Researcher: The target is adenosylmethionine decarboxylase from the Patescibacteria group: MKNTWGKPRTKNFVLIRGKHLIIDAYGIKEKKLKNQRAIKKLLGGLPKKFKMRTLRQPAVAKVVSDKYYDWGISGFVMLYESHISLHTWPNEGYVAMDIYSCKDFNDKEIVKYLKKYWSCGKIKVKTILRG

The starting antibody Fv, numbered sequentially along each chain, is: VH: QVQLVQSGAEVKKPGSSVKVSCKASGGSDFMVKISWVRQAPGQGLEYLGWILPFHEFPKYNEKFKGRVTITADKSTSTAYMELSSLRSEDTAVYYCARTDLLSESSHAGEYWGQGTMVTVSS VL: DVVMTQSPLSLPVTLGQPASISCRSSQSLVFDDDNTRLYWFQQRPGQSPRRLIYKASNRDSGVPDRFSGSGSGTDFTLKISRVEAEDVGVYYCMQSSDQLQTFGQGTKLEIK

Modeller: All structures and effects on binding here are computed, not measured, and may be mistaken.

Researcher: The first candidate is H:K33Y/L:F31N. In heavy-chain CDR-H1, H:K33 forms a salt bridge with target E92, while light-chain L:F31 in CDR-L1 grazes target E30 and K34. What happens?

Modeller: The pair is predicted to be very harmful, so the start remains the current lead. No reliable binding pose emerges. Losing the positive charge beside E92 is a plausible cause, though either mutation could contribute.

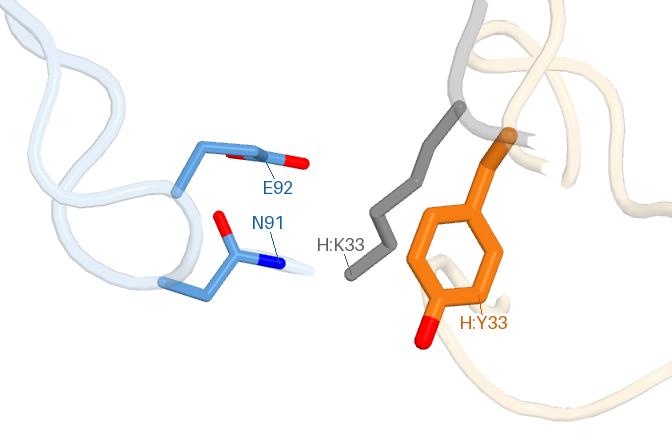
H:K33Y near target N91 and E92, with the old side chain gray, the new one orange and target residues blue. Dashes in these pictures mark polar contacts in a single prediction; some don't hold up in repeat predictions, and the text doesn't count them.

Researcher: H:K33M/L:N35L replaces that same lysine, plus a CDR-L1 asparagine that brushes target D70 and W71. How does it fare?

Modeller: This too is predicted to be very harmful, with no dependable pose. Methionine has roughly lysine's shape but cannot form the salt bridge, which may matter, although the light-chain mutation clouds the comparison.

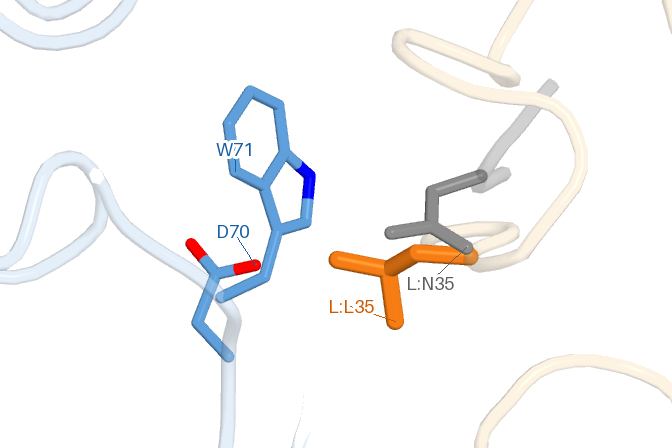
L:N35L beside target D70 and W71.

Researcher: What about H:L52Y/H:S106G? H:L52 in CDR-H2 rests against target E92, and H:S106 in CDR-H3 just reaches target K67.

Modeller: The prediction is strongly harmful, and the antibody cannot be placed with confidence. Tyrosine might crowd the space around E92, but its effect cannot be separated from the glycine's.

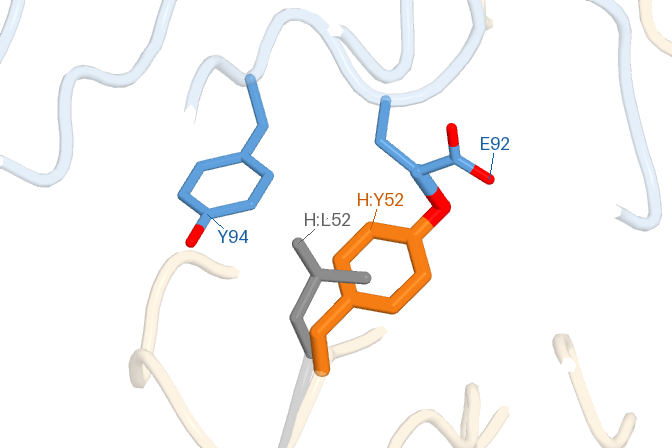
H:L52Y with target E92 and Y94.

Researcher: L:R37Q changes a CDR-L1 arginine that forms salt bridges with target E30 and D70, hydrogen-bonds to N91 and lies near K34. What is the effect?

Modeller: It is predicted to be helpful, and this candidate becomes the current lead. Glutamine keeps the hydrogen bond and packing with N91, and L:D98 gains a hydrogen bond to the backbone of target E30, though contacts with target Y68 and Y69 are lost elsewhere. Among such mixed charges, avoiding repulsion from K34 may be worth more than the salt bridges.

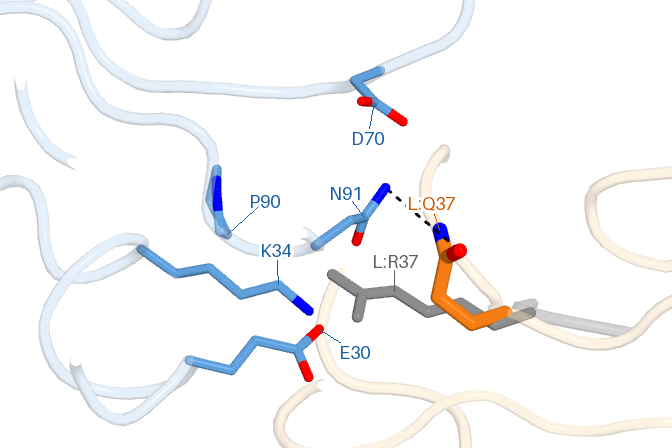
L:R37Q among target E30, K34, D70, P90 and N91.

Researcher: And L:S97A, in CDR-L3, where the serine lightly touches target E30?

Modeller: That is predicted to be harmless, with essentially no change, and it is not kept. Alanine skims target E30 and N91, while L:D98 loses its hydrogen bonds to E30 and L:Q99 trades packing on E92 for E30. The serine hydroxyl seems dispensable.

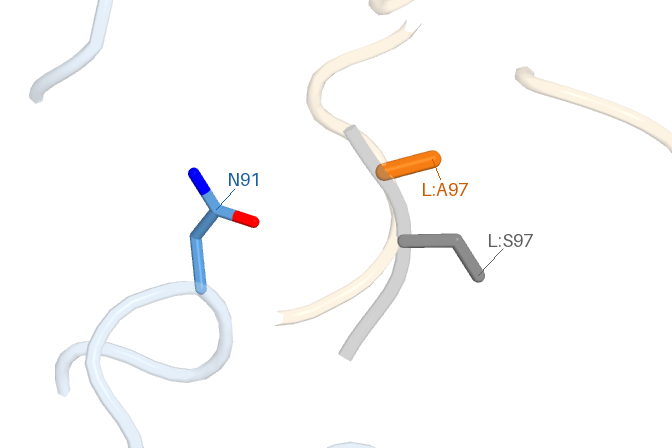
L:S97A near target N91, with the old binder laid onto the new pose.

Researcher: H:E56Y alters a CDR-H2 glutamate in marginal contact with target K122. How does that come out?

Modeller: It is predicted to be severely harmful, leaving no trustworthy pose. So faint a contact hardly explains this, though attraction to the lysine could matter, or the ring may not fit.

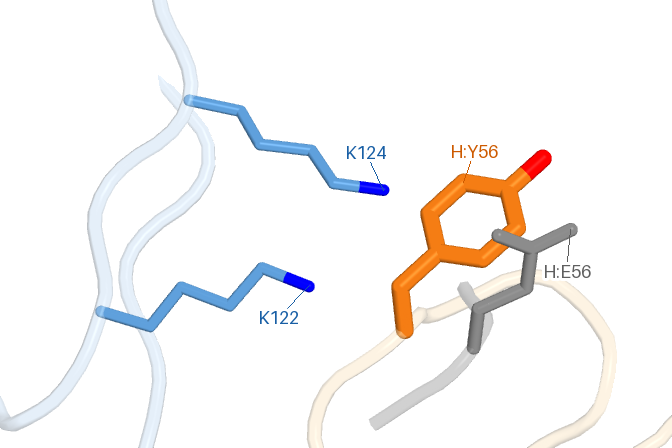
H:E56Y near target K122 and K124, with the variant laid onto the earlier design's pose.

Researcher: H:T99Q/H:S106G changes CDR-H3, where H:T99 lies against target Y69 and H:S106 grazes K67. What follows?

Modeller: Together they are predicted to be helpful, and both join L:R37Q in the current lead. Each new residue only brushes Y69, but H:E104 now packs against target Y68, while H:H55 loses a backbone hydrogen bond to target K124. The loop may settle more comfortably, though neither mutation can be credited alone.

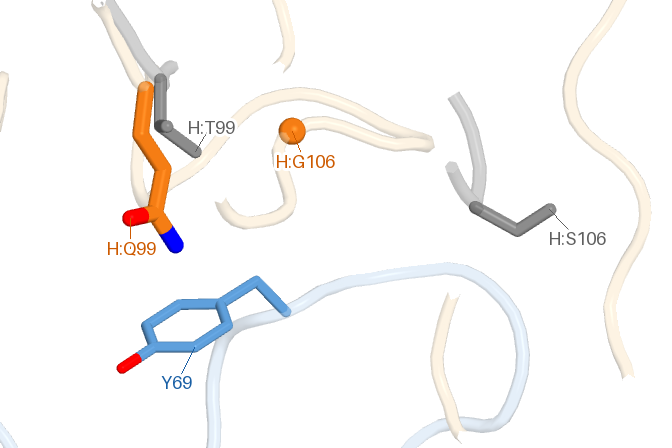
H:T99Q/H:S106G around target Y69, with the old binder laid onto the new pose.

Researcher: In the current lead, L:Q37 makes only light contact with target Y69 and W71. What does L:Q37R do?

Modeller: The reversal is predicted to be harmful, so glutamine stays. Arginine recovers its salt bridges with target E30 and D70 and its hydrogen bond to N91, but again sits near K34, and H:E104 leaves Y68. This supports the idea that a neutral side chain suits the spot.

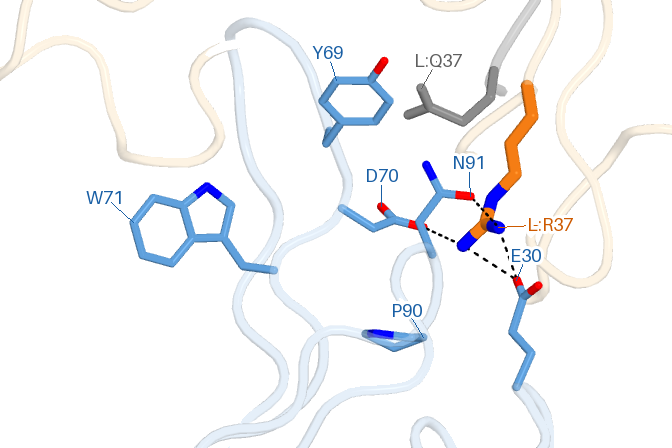
L:Q37R amid target E30, Y69, D70, W71, P90 and N91.

Researcher: How about H:H107Y/L:S97T? H:H107 in CDR-H3 leans on target Y69, and L:S97 skims target E30 and N91.

Modeller: This candidate is predicted to be very harmful. The tyrosine packs against N91 instead of Y69, while threonine keeps the serine's faint contacts. H:E104 loses target Y68, and L:K55 its hydrogen bond to the backbone of target S65. A looser hold on that target loop is a likely reason, though the mutations are not separated.

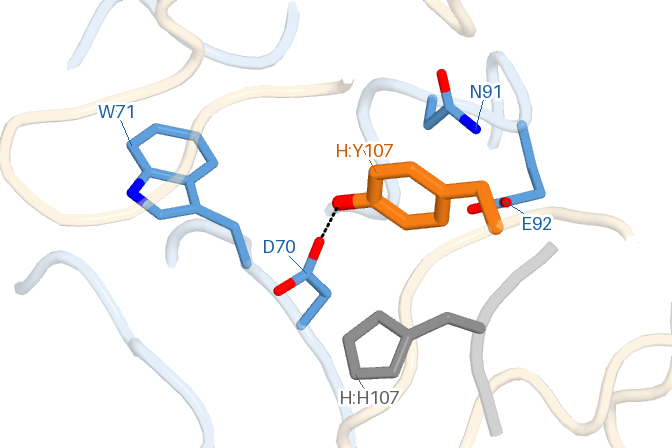
H:H107Y with target D70, W71, N91 and E92, the old binder laid onto the new pose.

Researcher: L:D34G removes a CDR-L1 aspartate that has no consistent contact with the target. Does it matter?

Modeller: It is predicted to be harmful. Glycine makes no lasting contact either, but its neighbours shift. L:D32 loses its salt bridge to target K62, L:N35 leaves target W71, and L:D33 pairs with target K34 while nearing the like-charged D70. The aspartate may help hold the loop's shape.

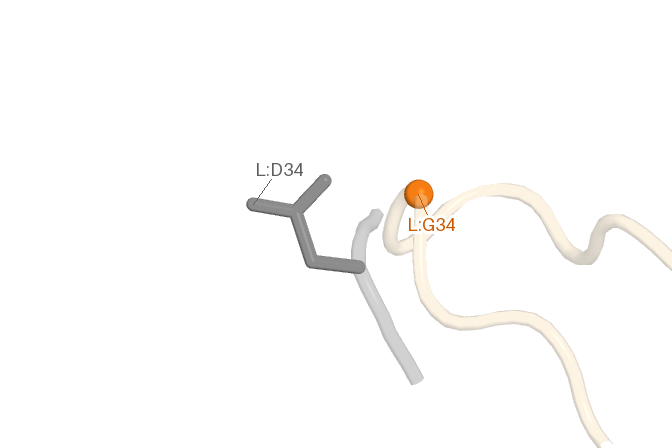
L:D34G, with the old binder laid onto the new pose and no target residue close enough to draw.

Researcher: What of H:K33H alone, at the lysine paired with target E92?

Modeller: A strongly harmful effect is predicted, with no credible pose. This time the position is isolated. Histidine is shorter and mostly uncharged, so a need for a long, positive side chain would fit all three replacements.

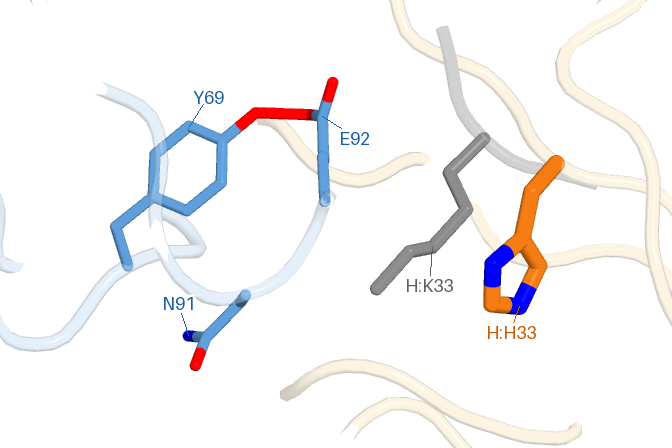
H:K33H near target Y69, N91 and E92.

Researcher: H:M31 in CDR-H1 nestles against target W89 and Y94. How does H:M31F compare?

Modeller: It comes out as harmful in the prediction. Phenylalanine touches the same two rings, and the salt bridge from L:D32 to target K62 disappears. The local contacts offer no explanation, though flexible methionine may fit better than a rigid ring.

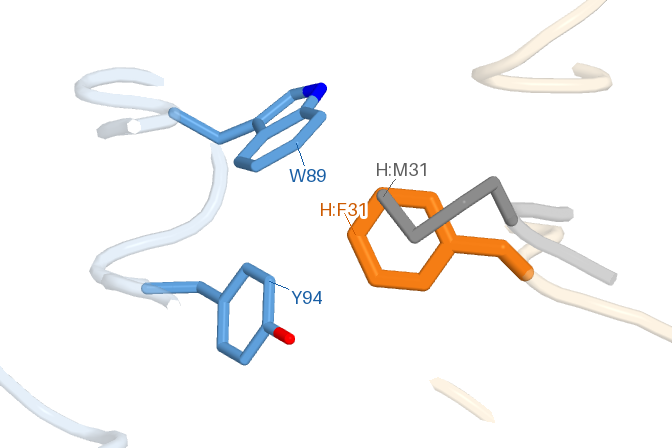
H:M31F against target W89 and Y94.

Researcher: And H:S103I, where the CDR-H3 serine just reaches target Y68 and Y69?

Modeller: That mutation is predicted to be harmful. Isoleucine packs against both tyrosines and some contacts form elsewhere, but H:E104, L:D32 and L:K55 lose their links to target Y68, K62 and S65, respectively. The added bulk may displace more useful interactions than it supplies.

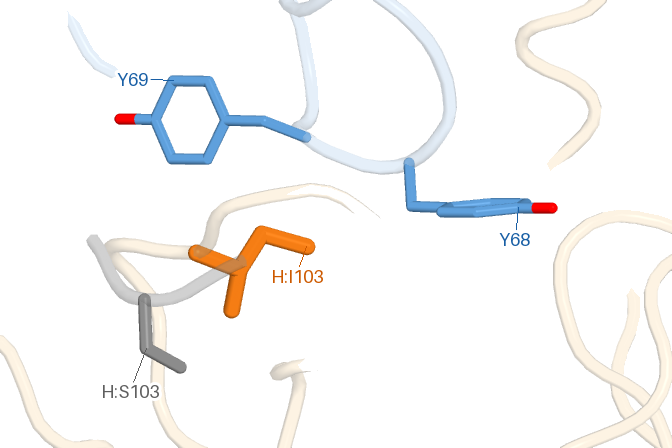
H:S103I beside target Y68 and Y69.

Researcher: H:A108P changes a CDR-H3 alanine with no stable target contact. What is the result?

Modeller: Proline is predicted to be helpful and enters the current lead. It packs against target Y69, and H:H107 gains contact with Y68. Its ring probably supplies a nonpolar surface while stiffening the loop in a suitable shape.

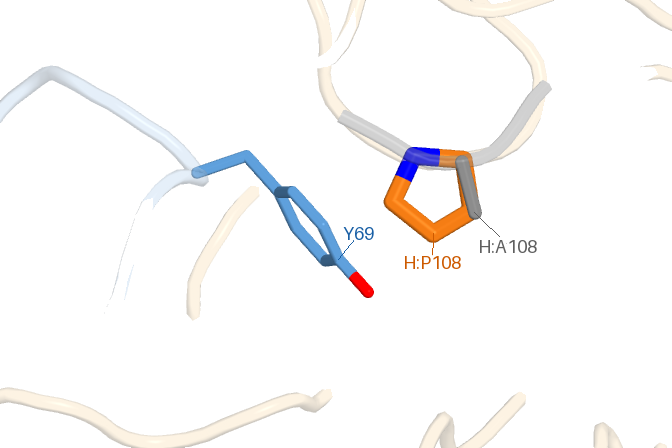
H:A108P next to target Y69.

Researcher: Which candidate is best overall?

Modeller: The one carrying H:T99Q/H:S106G/H:A108P/L:R37Q, which is predicted to be far better than the start and has a confidently modelled interface: VH: QVQLVQSGAEVKKPGSSVKVSCKASGGSDFMVKISWVRQAPGQGLEYLGWILPFHEFPKYNEKFKGRVTITADKSTSTAYMELSSLRSEDTAVYYCARQDLLSESGHPGEYWGQGTMVTVSS VL: DVVMTQSPLSLPVTLGQPASISCRSSQSLVFDDDNTQLYWFQQRPGQSPRRLIYKASNRDSGVPDRFSGSGSGTDFTLKISRVEAEDVGVYYCMQSSDQLQTFGQGTKLEIK

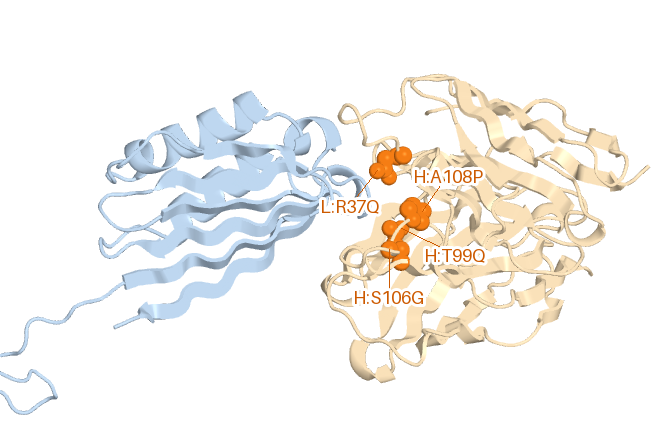
The whole final complex, with the target pale blue, the binder pale orange and side chains that differ from the start as orange spheres.

Researcher: What does this target want from a binder?

Modeller: The predictions favor a long, positive side chain at H:K33 to pair with target E92, flanked by nonpolar H:W50 and H:L52. Flexible H:M31 suits target W89, while the rings of H:H55 and H:F57 cover target Y26. Target K67, Y68 and Y69 are met by CDR-H3, with acidic H:E104 pairing with the lysine and the compact rings of H:H107 and H:P108 packing alongside. On the light chain, neutral, polar L:Q37 is preferred to arginine, and L:D32, L:K55 and L:S96 make polar links to target K62, S65 and N91.

The predictions disfavor replacing H:K33, putting aromatic rings at H:M31 or H:E56, adding isoleucine's bulk at H:S103, or placing glycine at L:D34. Extra contacts at one position can cost others, and residues that scarcely meet the target can still matter, probably by shaping the loops that do.